# Reshaping a nanobody against a Bacteroidota nucleotidyltransferase

The target is a nucleotidyltransferase family protein from Bacteroidota.

Target sequence: MIPQQAAIQHYFGSQPVQKAYLFGSQARGEATTDSDIDILVELEPMVSLFDFVRMKLQLEDLLHLSVDLVSANGLSPHVKPYIDQDKMLIYEKTAN

Starting nanobody, numbered sequentially rather than by an antibody scheme: QVQLQESGGGLVQPGGSLRLSCAASGSVSGIQTMGWYRQPPGKQREWVATIFRHGRTIYADSVKGRFAISRDNAKNTVYLQMNDLKPEDTAVYYCNAELADFESWGQGTQVTVSS

In silico complex, binder last:
Amino acid sequence: MIPQQAAIQHYFGSQPVQKAYLFGSQARGEATTDSDIDILVELEPMVSLFDFVRMKLQLEDLLHLSVDLVSANGLSPHVKPYIDQDKMLIYEKTAN
Amino acid sequence: QVQLQESGGGLVQPGGSLRLSCAASGSVSGIQTMGWYRQPPGKQREWVATIFRHGRTIYADSVKGRFAISRDNAKNTVYLQMNDLKPEDTAVYYCNAELADFESWGQGTQVTVSS
């Protein structure tokens, strides 16, 4: 678990995100203080590129770290296995 | 939008080397991955290599150990170093960028390995 997971969950609760997963070095427990945070998101339909970039920048501001935000819907089949092997669910939108 | 411009293709003898470049411009902050694909004559486009923004690389089995993908974030440029080239590497090489649910492609650069 990363130290700011509650802040990330709260942020995603107001965003067009259905699920979010941590992957990469943070998910493997190999992160250093300066490591990027790798987040895979399952987006709601019709999320614009502007919205995607905004989420990335707002997360970076929230966490004070670089964020690699990756959309599951646009994920190539060649990249997917690398993410799936490490990913950890950190947010899931509840039906409200 | 993102525009991609490839360069570095050409004619090379078997066993030779080439370095491809792909410069990205426009709304580059939305790019989640960049990579290379190739289309051999008369065949479907096939994946070659991908690099994440943080530097992680992955390769198709046919090029592992011979090709190296790298990037310079300050220039928003991705490179493909191709070593030990073989005639079967002959193809048009396309740069690709993935952005959320969208992708952008370059115009392609021809690589010809002639025995």

All structures and binding outcomes here are computed predictions, not measurements.

## Ile58Glu

What's the verdict on Ile58Glu? Unfavourable, with weaker predicted binding. Ile58, in the binder's CDR2, rests against target Val79 and Tyr82, and with glutamate there the binder cannot be placed reliably. A likely reason is the cost of pulling a charged group out of water onto this hydrophobic helix face. The starting nanobody remains the template, the best design so far, on which each variant is built.

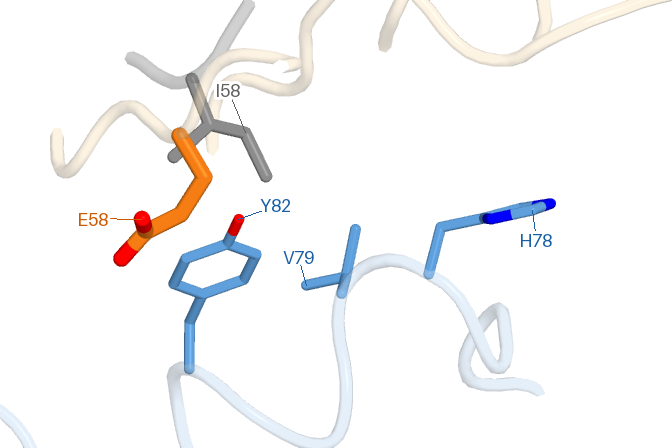
Ile58Glu beside target His78, Val79 and Tyr82, with the old side chain gray, the new one orange and the target's residues blue. Each close-up shows one of several predicted models, with close polar atoms joined by dashes; the text goes by what most predictions agree on, which may be fewer bonds.

## Phe52Tyr

Is the Phe52Tyr variant predicted to bind better or worse than the template? Worse. The binder's Phe52, in CDR2, nestles among target Phe23, Val79 and Ile83. Tyrosine adds only a hydroxyl, yet no convincing complex emerges, perhaps because these nonpolar side chains offer it no hydrogen bond. The template keeps phenylalanine.

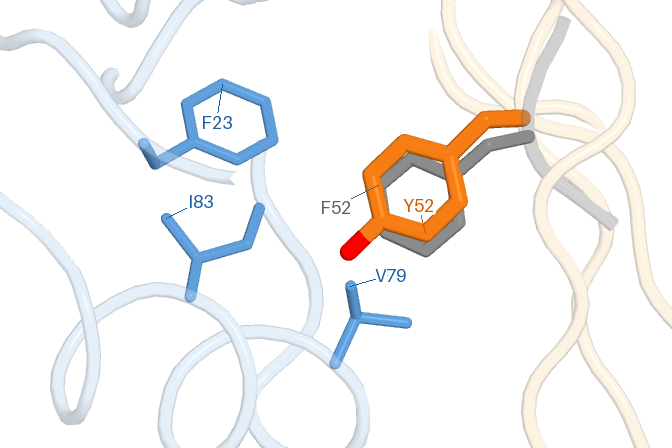
Phe52Tyr among target Phe23, Val79 and Ile83.

## Ser29Met + Gln32Tyr

Would you expect Ser29Met + Gln32Tyr to loosen the binder's hold? Yes, the predicted hold loosens. In the template's CDR1, Ser29 only grazes target Val53 and Lys56, while Gln32 lies against target Val70 and hydrogen-bonds to the backbone of Ser71. The variant has no dependable binding position. Added bulk or loss of that bond could be responsible, but the replacements cannot be judged separately, and neither is kept.

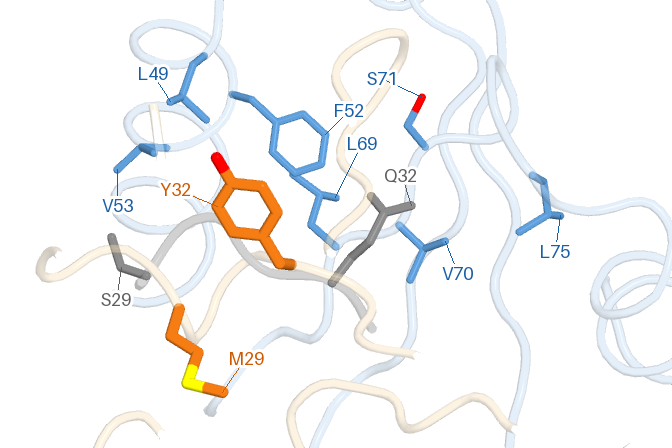
Ser29Met + Gln32Tyr near target Val53, Val70 and Ser71.

## Leu99Tyr

Is Leu99Tyr an upgrade? No, more of a sidegrade in predicted binding. At this CDR3 position, leucine and tyrosine both lean on target Leu49, so the ring seems to supply much the same nonpolar contact as the branched chain. The template is unchanged.

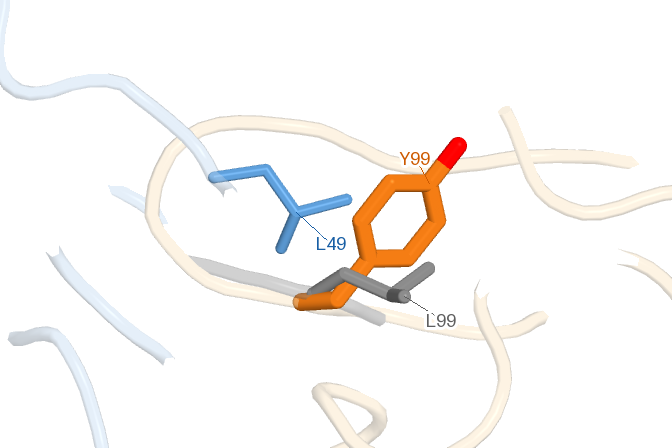
Leu99Tyr next to target Leu49.

## Arg56Lys

What's the verdict on Arg56Lys? Neutral: predicted binding is about the same. Arg56 in CDR2 lies against target Tyr82, whereas the shorter lysine keeps the positive charge but only brushes the ring. Arginine's contact apparently adds little, though it stays in the template.

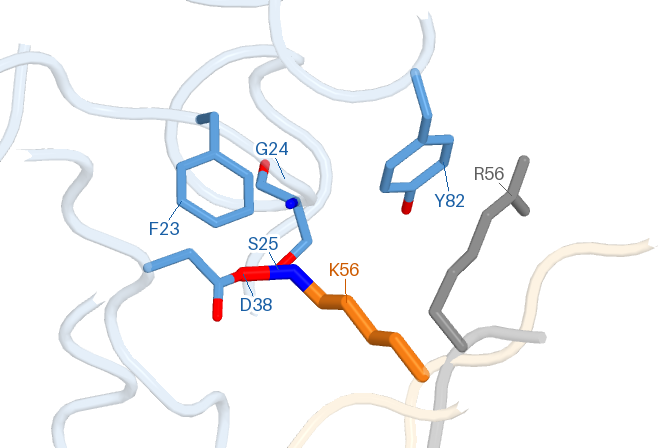
Arg56Lys with target Phe23, Asp38 and Tyr82.

## Arg56Val + Leu99Trp + Ala100Asn

Would Arg56Val + Leu99Trp + Ala100Asn bind better or worse than the template? Worse; predicted binding drops. The three original residues touch target Tyr82, Leu49 and Phe52, respectively, and the variant's placement is too uncertain to compare. Bulky tryptophan or polar asparagine may fit poorly on the hydrophobic patch facing CDR3, but no single replacement can be blamed. All three are dropped.

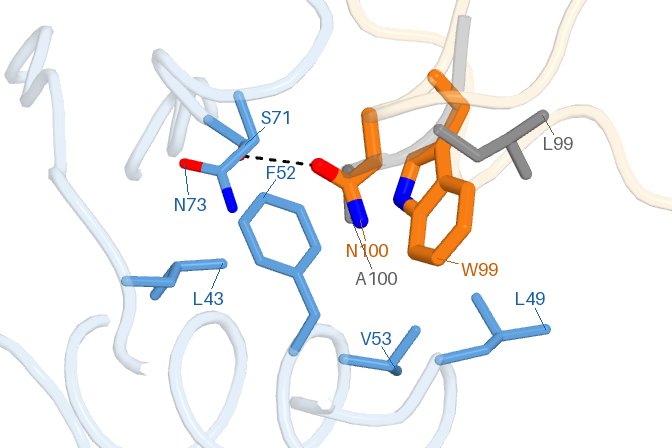
Leu99Trp + Ala100Asn near target Leu49, Phe52 and Ser71.

## Arg56Ile + Ile58Leu

Would you expect Arg56Ile + Ile58Leu to loosen the hold? No, the modelled hold is essentially unchanged. The binder's Leu58 meets target Val79 and Tyr82 just as isoleucine does, suggesting that a similar hydrophobic side chain can serve here. Binder position 56 leaves Tyr82 for glancing contact with target Phe23, Gly24 and Asp38, and binder His54 gains a hydrogen bond to target Asp36. The template stands.

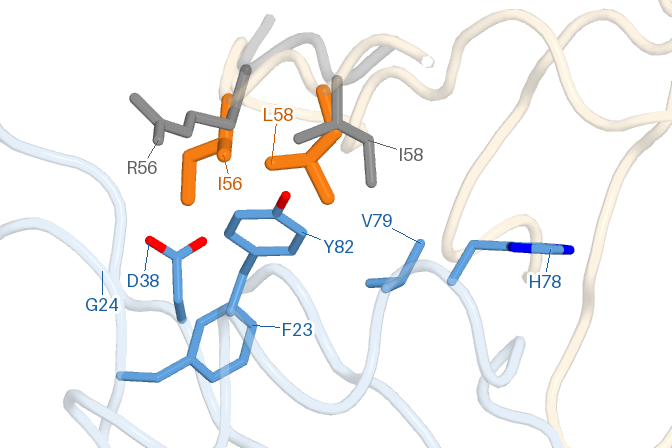
Arg56Ile + Ile58Leu with target Phe23, Asp38, Val79 and Tyr82.

## Ala100Pro

Is Ala100Pro an upgrade? Yes, a predicted upgrade. Ala100 in CDR3 contacts only target Phe52. Proline keeps that contact, reaches target Leu49 and Ser71, and forms a backbone-to-backbone hydrogen bond with target Gly74. Elsewhere, binder Ser29 settles against target Val53, while binder Asp101 loses its hydrogen bond to Ser71. Proline's compact ring probably covers the patch better, and it may also stiffen the loop. This variant becomes the template.

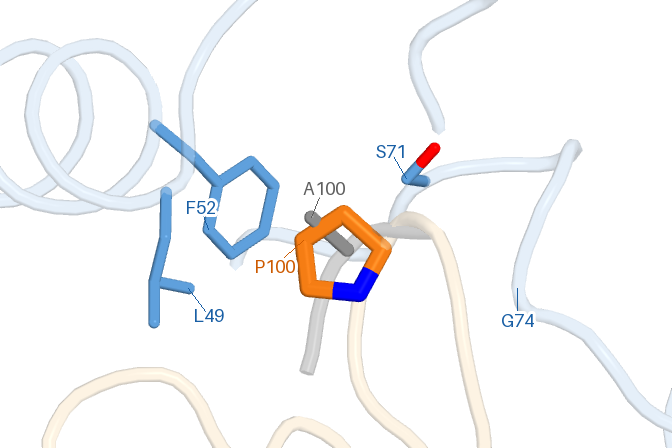
Ala100Pro with target Leu49, Phe52, Ser71 and Gly74.

## Arg53Val

What's the verdict on Arg53Val? Favourable: predicted binding improves. Arg53 in CDR2 makes only faint contact with target Lys56 and Asp68, while the new valine hydrogen-bonds to Asp68 through its backbone. A valine side chain cannot form such a bond, so it may help by letting the loop sit better, or by removing a positive charge near Lys56. The replacement joins the template.

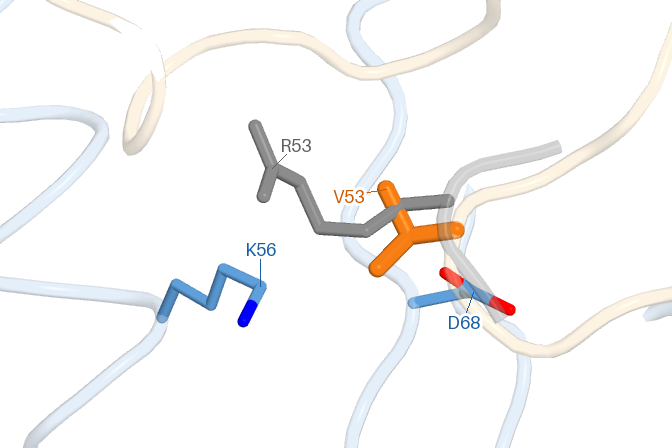
Arg53Val near target Lys56 and Asp68.

## Arg56Asn + Leu99Tyr

If you ordered Arg56Asn + Leu99Tyr, should you expect better or worse binding than the template's? Better; predicted binding improves. Binder Arg56 touches target Tyr82 but also sits near the like charge of target Arg28. Asparagine removes that charge and hydrogen-bonds to target Asp38, while binder Tyr99 maintains the contact with target Leu49. Binder Tyr37 parts from target His78, and binder Glu98 loses its bond to the backbone of target Ser76.

Leu99Tyr alone is neutral on an earlier template, which points toward Asn56 without proving it responsible. Both replacements are carried forward.

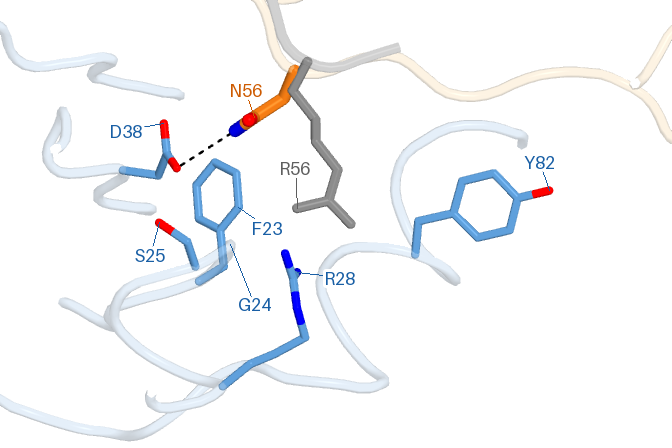
Arg56Asn with target Arg28, Asp38 and Tyr82.

## Ser29His + Tyr59Leu + Glu98Pro

Would you expect Ser29His + Tyr59Leu + Glu98Pro to loosen the hold? Yes, the predicted hold is far looser. In the template, Ser29 sits against target Val53, Tyr59 in CDR2 has no consistent target contact, and Glu98 in CDR3 skims target Ser76. The variant yields no trustworthy complex, and these modest contacts do not explain so large a fall. Histidine might crowd the target or proline might distort CDR3. None of the three is kept.

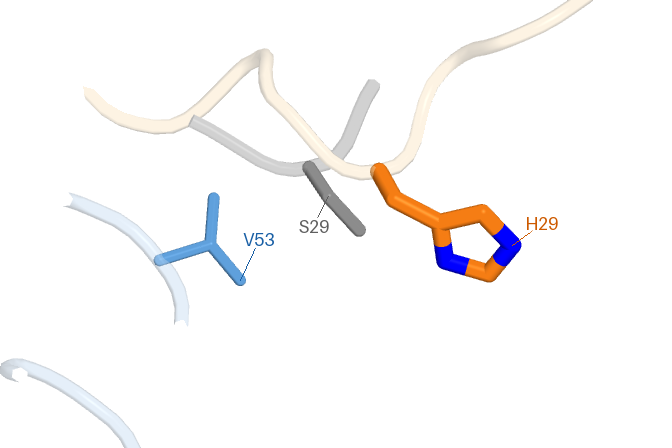
Ser29His beside target Val53, with the variant laid onto the template's pose.

## His54Arg + Tyr99Leu

Is His54Arg + Tyr99Leu an upgrade? No, a predicted downgrade. His54 in CDR2 fits against target Asp36, Ser66, Val67 and Asp68, and hydrogen-bonds to the backbone of Val67. Arginine forms a salt bridge with Asp36 and keeps a bond from its own backbone to Asp68, but gives up Ser66 and Val67. Binder Asn56 also loses its bond to target Asp38.

Binder Leu99 still meets target Leu49, and binder Tyr37 regains target His78. The losses cluster around position 54, suggesting that the salt bridge does not repay them, though the replacements are not separated here. The template stays as it is.

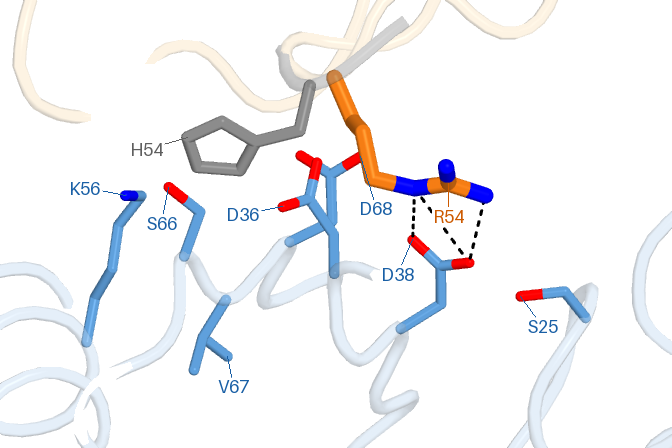
His54Arg with target Asp36, Asp38, Ser66, Val67 and Asp68.

## His54Asn

What's the verdict on His54Asn? Unfavourable, with weaker computed binding. Asparagine still touches target Asp36 and Asp68, but loses Ser66 and Val67 along with both of histidine's hydrogen bonds. It gains a bond to target Asp38 while binder Asn56 loses one, so it seems to give up contact for little return. The template keeps His54.

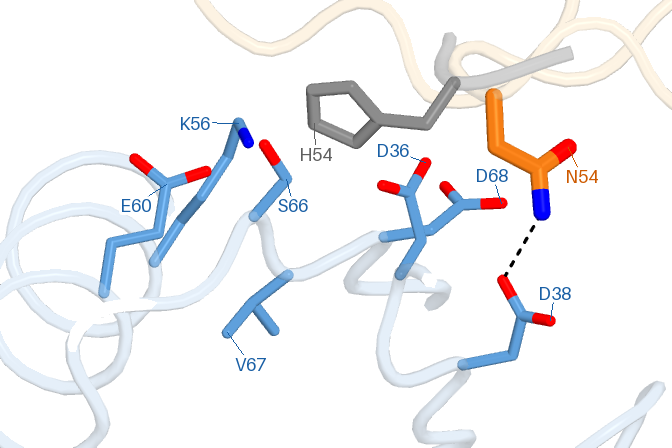
His54Asn among target Asp36, Asp38, Ser66, Val67 and Asp68.

## Phe52Trp + Tyr99Arg + Pro100Lys

Is Phe52Trp + Tyr99Arg + Pro100Lys predicted to bind better or worse than the template? Far worse. The binder's Phe52 contacts target Phe23, Val70, Val79 and Ile83, while its Tyr99 and Pro100 together cover target Leu49, Phe52 and Ser71. No reliable binding arrangement emerges for the variant. A larger ring in one hydrophobic patch and two positive charges on the other are all plausible causes. The template is retained.

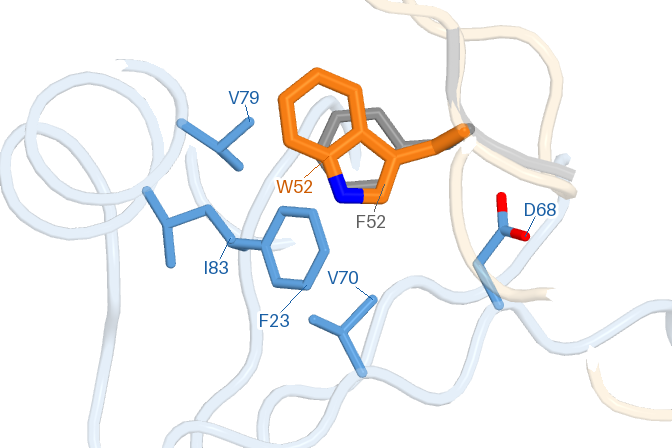
Phe52Trp near target Phe23, Val70, Val79 and Ile83, with the variant laid onto the template's pose.

## Thr33Asn

Would you expect Thr33Asn to loosen the hold? Yes, the modelled hold loosens. Thr33 in CDR1 has no lasting contact with the target, and asparagine only just reaches target Val79. Binder Tyr37 picks up target His78, and binder Glu98 gains a hydrogen bond to target Ser76, so the contacts do not explain the decline. The template keeps threonine.

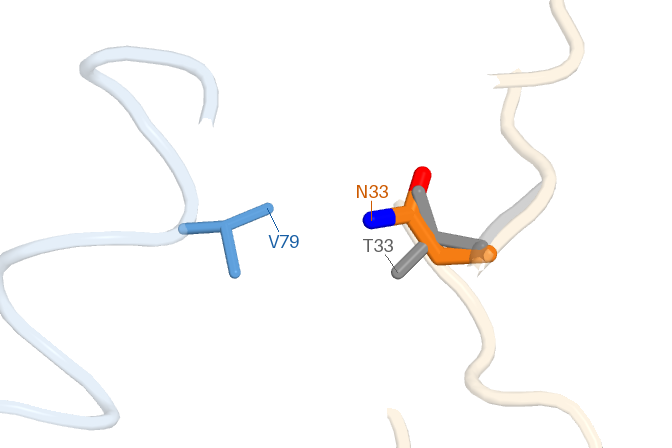
Thr33Asn near target Val79.

## Thr33Asn + Phe52Ile + His54Asn

Is Thr33Asn + Phe52Ile + His54Asn an upgrade? Yes, a predicted upgrade. The binder's Ile52 keeps target Val79 and trades Phe23, Val70 and Ile83 for Tyr82. Its Asn54 leaves target Asp36, Ser66 and Val67, lying against Asp38 and Asp68 with a hydrogen bond to Asp38. Its Asn33 lightly brushes target Leu75 and Val79.

The neighbours adjust too. Binder Asn56 moves its hydrogen bond from Asp38 to Tyr82 and rests on that residue, while binder Val53 presses against Asp68. Binder Thr50 and Pro100 lose target Val79 and Leu49, respectively.

Thr33Asn and His54Asn each weaken predicted binding when made alone in this same template. Perhaps the smaller isoleucine lets CDR2 settle so that Asn54 and Asn56 each have a partner, but Phe52Ile is never tried alone, so the credit belongs to the combination. All three enter the template.

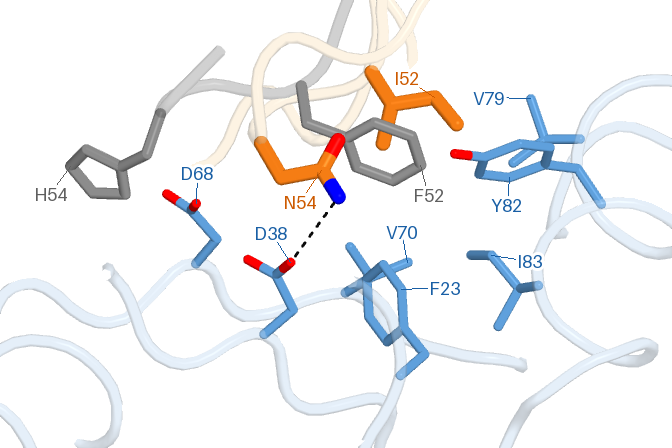
Phe52Ile + His54Asn with target Phe23, Asp38, Asp68, Val79 and Tyr82.

## Pro100Leu

What's the verdict on Pro100Leu? Unfavourable: predicted binding weakens. Binder Pro100 sits against target Phe52 and Ser71. Leucine keeps Phe52 and reaches target Ser48 and Leu49, but leaves Ser71. Binder Phe102 loses Leu49, while binder Asp101 gains target Asn73. The longer side chain may displace Phe102, and the loop may miss proline's rigidity. Proline stays.

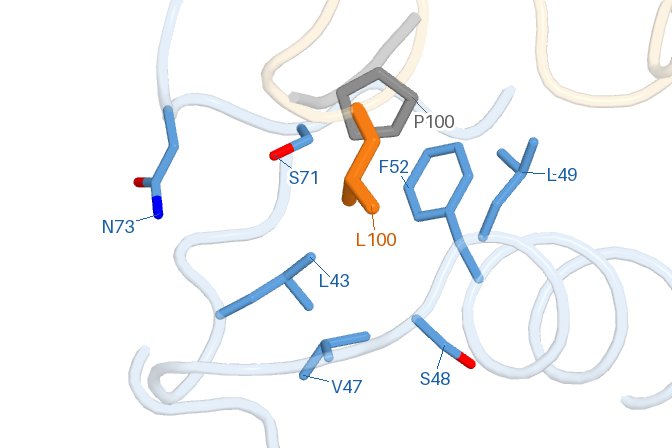
Pro100Leu with target Ser48, Leu49, Phe52, Ser71 and Asn73.

## What this target wants from a binder

The best design carries Thr33Asn + Phe52Ile + Arg53Val + His54Asn + Arg56Asn + Leu99Tyr + Ala100Pro. It is predicted to bind far better than the starting nanobody, with a confidently modelled interface.

Its sequence: QVQLQESGGGLVQPGGSLRLSCAASGSVSGIQNMGWYRQPPGKQREWVATIIVNGNTIYADSVKGRFAISRDNAKNTVYLQMNDLKPEDTAVYYCNAEYPDFESWGQGTQVTVSS

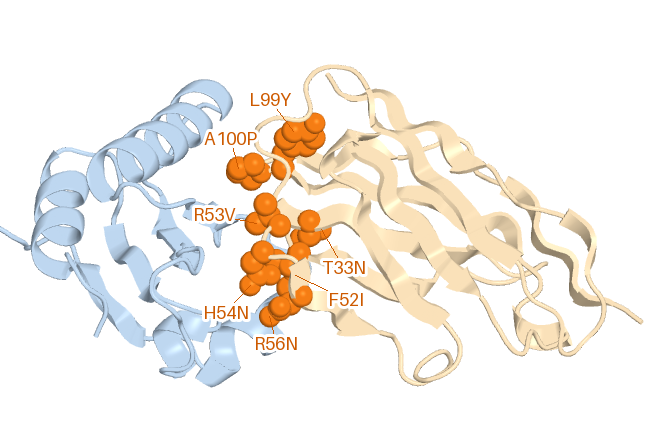
The whole final complex, with the target pale blue, the binder pale orange and the side chains that differ from the start as orange spheres.

The predictions favour nonpolar cover for two patches of the target. Around target His78, Val79 and Tyr82, that comes from binder Ile52, Ile58 and framework Trp47. At target Leu49 and Phe52, it comes from binder Tyr99, Pro100 and Phe102. Proline outperforms both alanine and leucine at position 100, while leucine and tyrosine are comparable at 99 in a direct swap.

Near target Asp38 and Asp68, the predictions favour small, neutral residues despite the negative charge: valine at binder position 53 and, in the company of Asn33 and Ile52, asparagine at 54, with Asn56 bonding to target Tyr82. Binder Gln32 and Glu98 add hydrogen bonds to the target backbone at Ser71 and Ser76.

The predictions argue against glutamate at binder position 58 and tyrosine at 52. Tryptophan at 52, arginine at 54 and positive charges at 99 and 100 also look worth avoiding, though that evidence comes only from combined replacements. Positions 33, 52 and 54 are best judged together, since a replacement that lowers predicted binding alone can belong to a combination that raises it.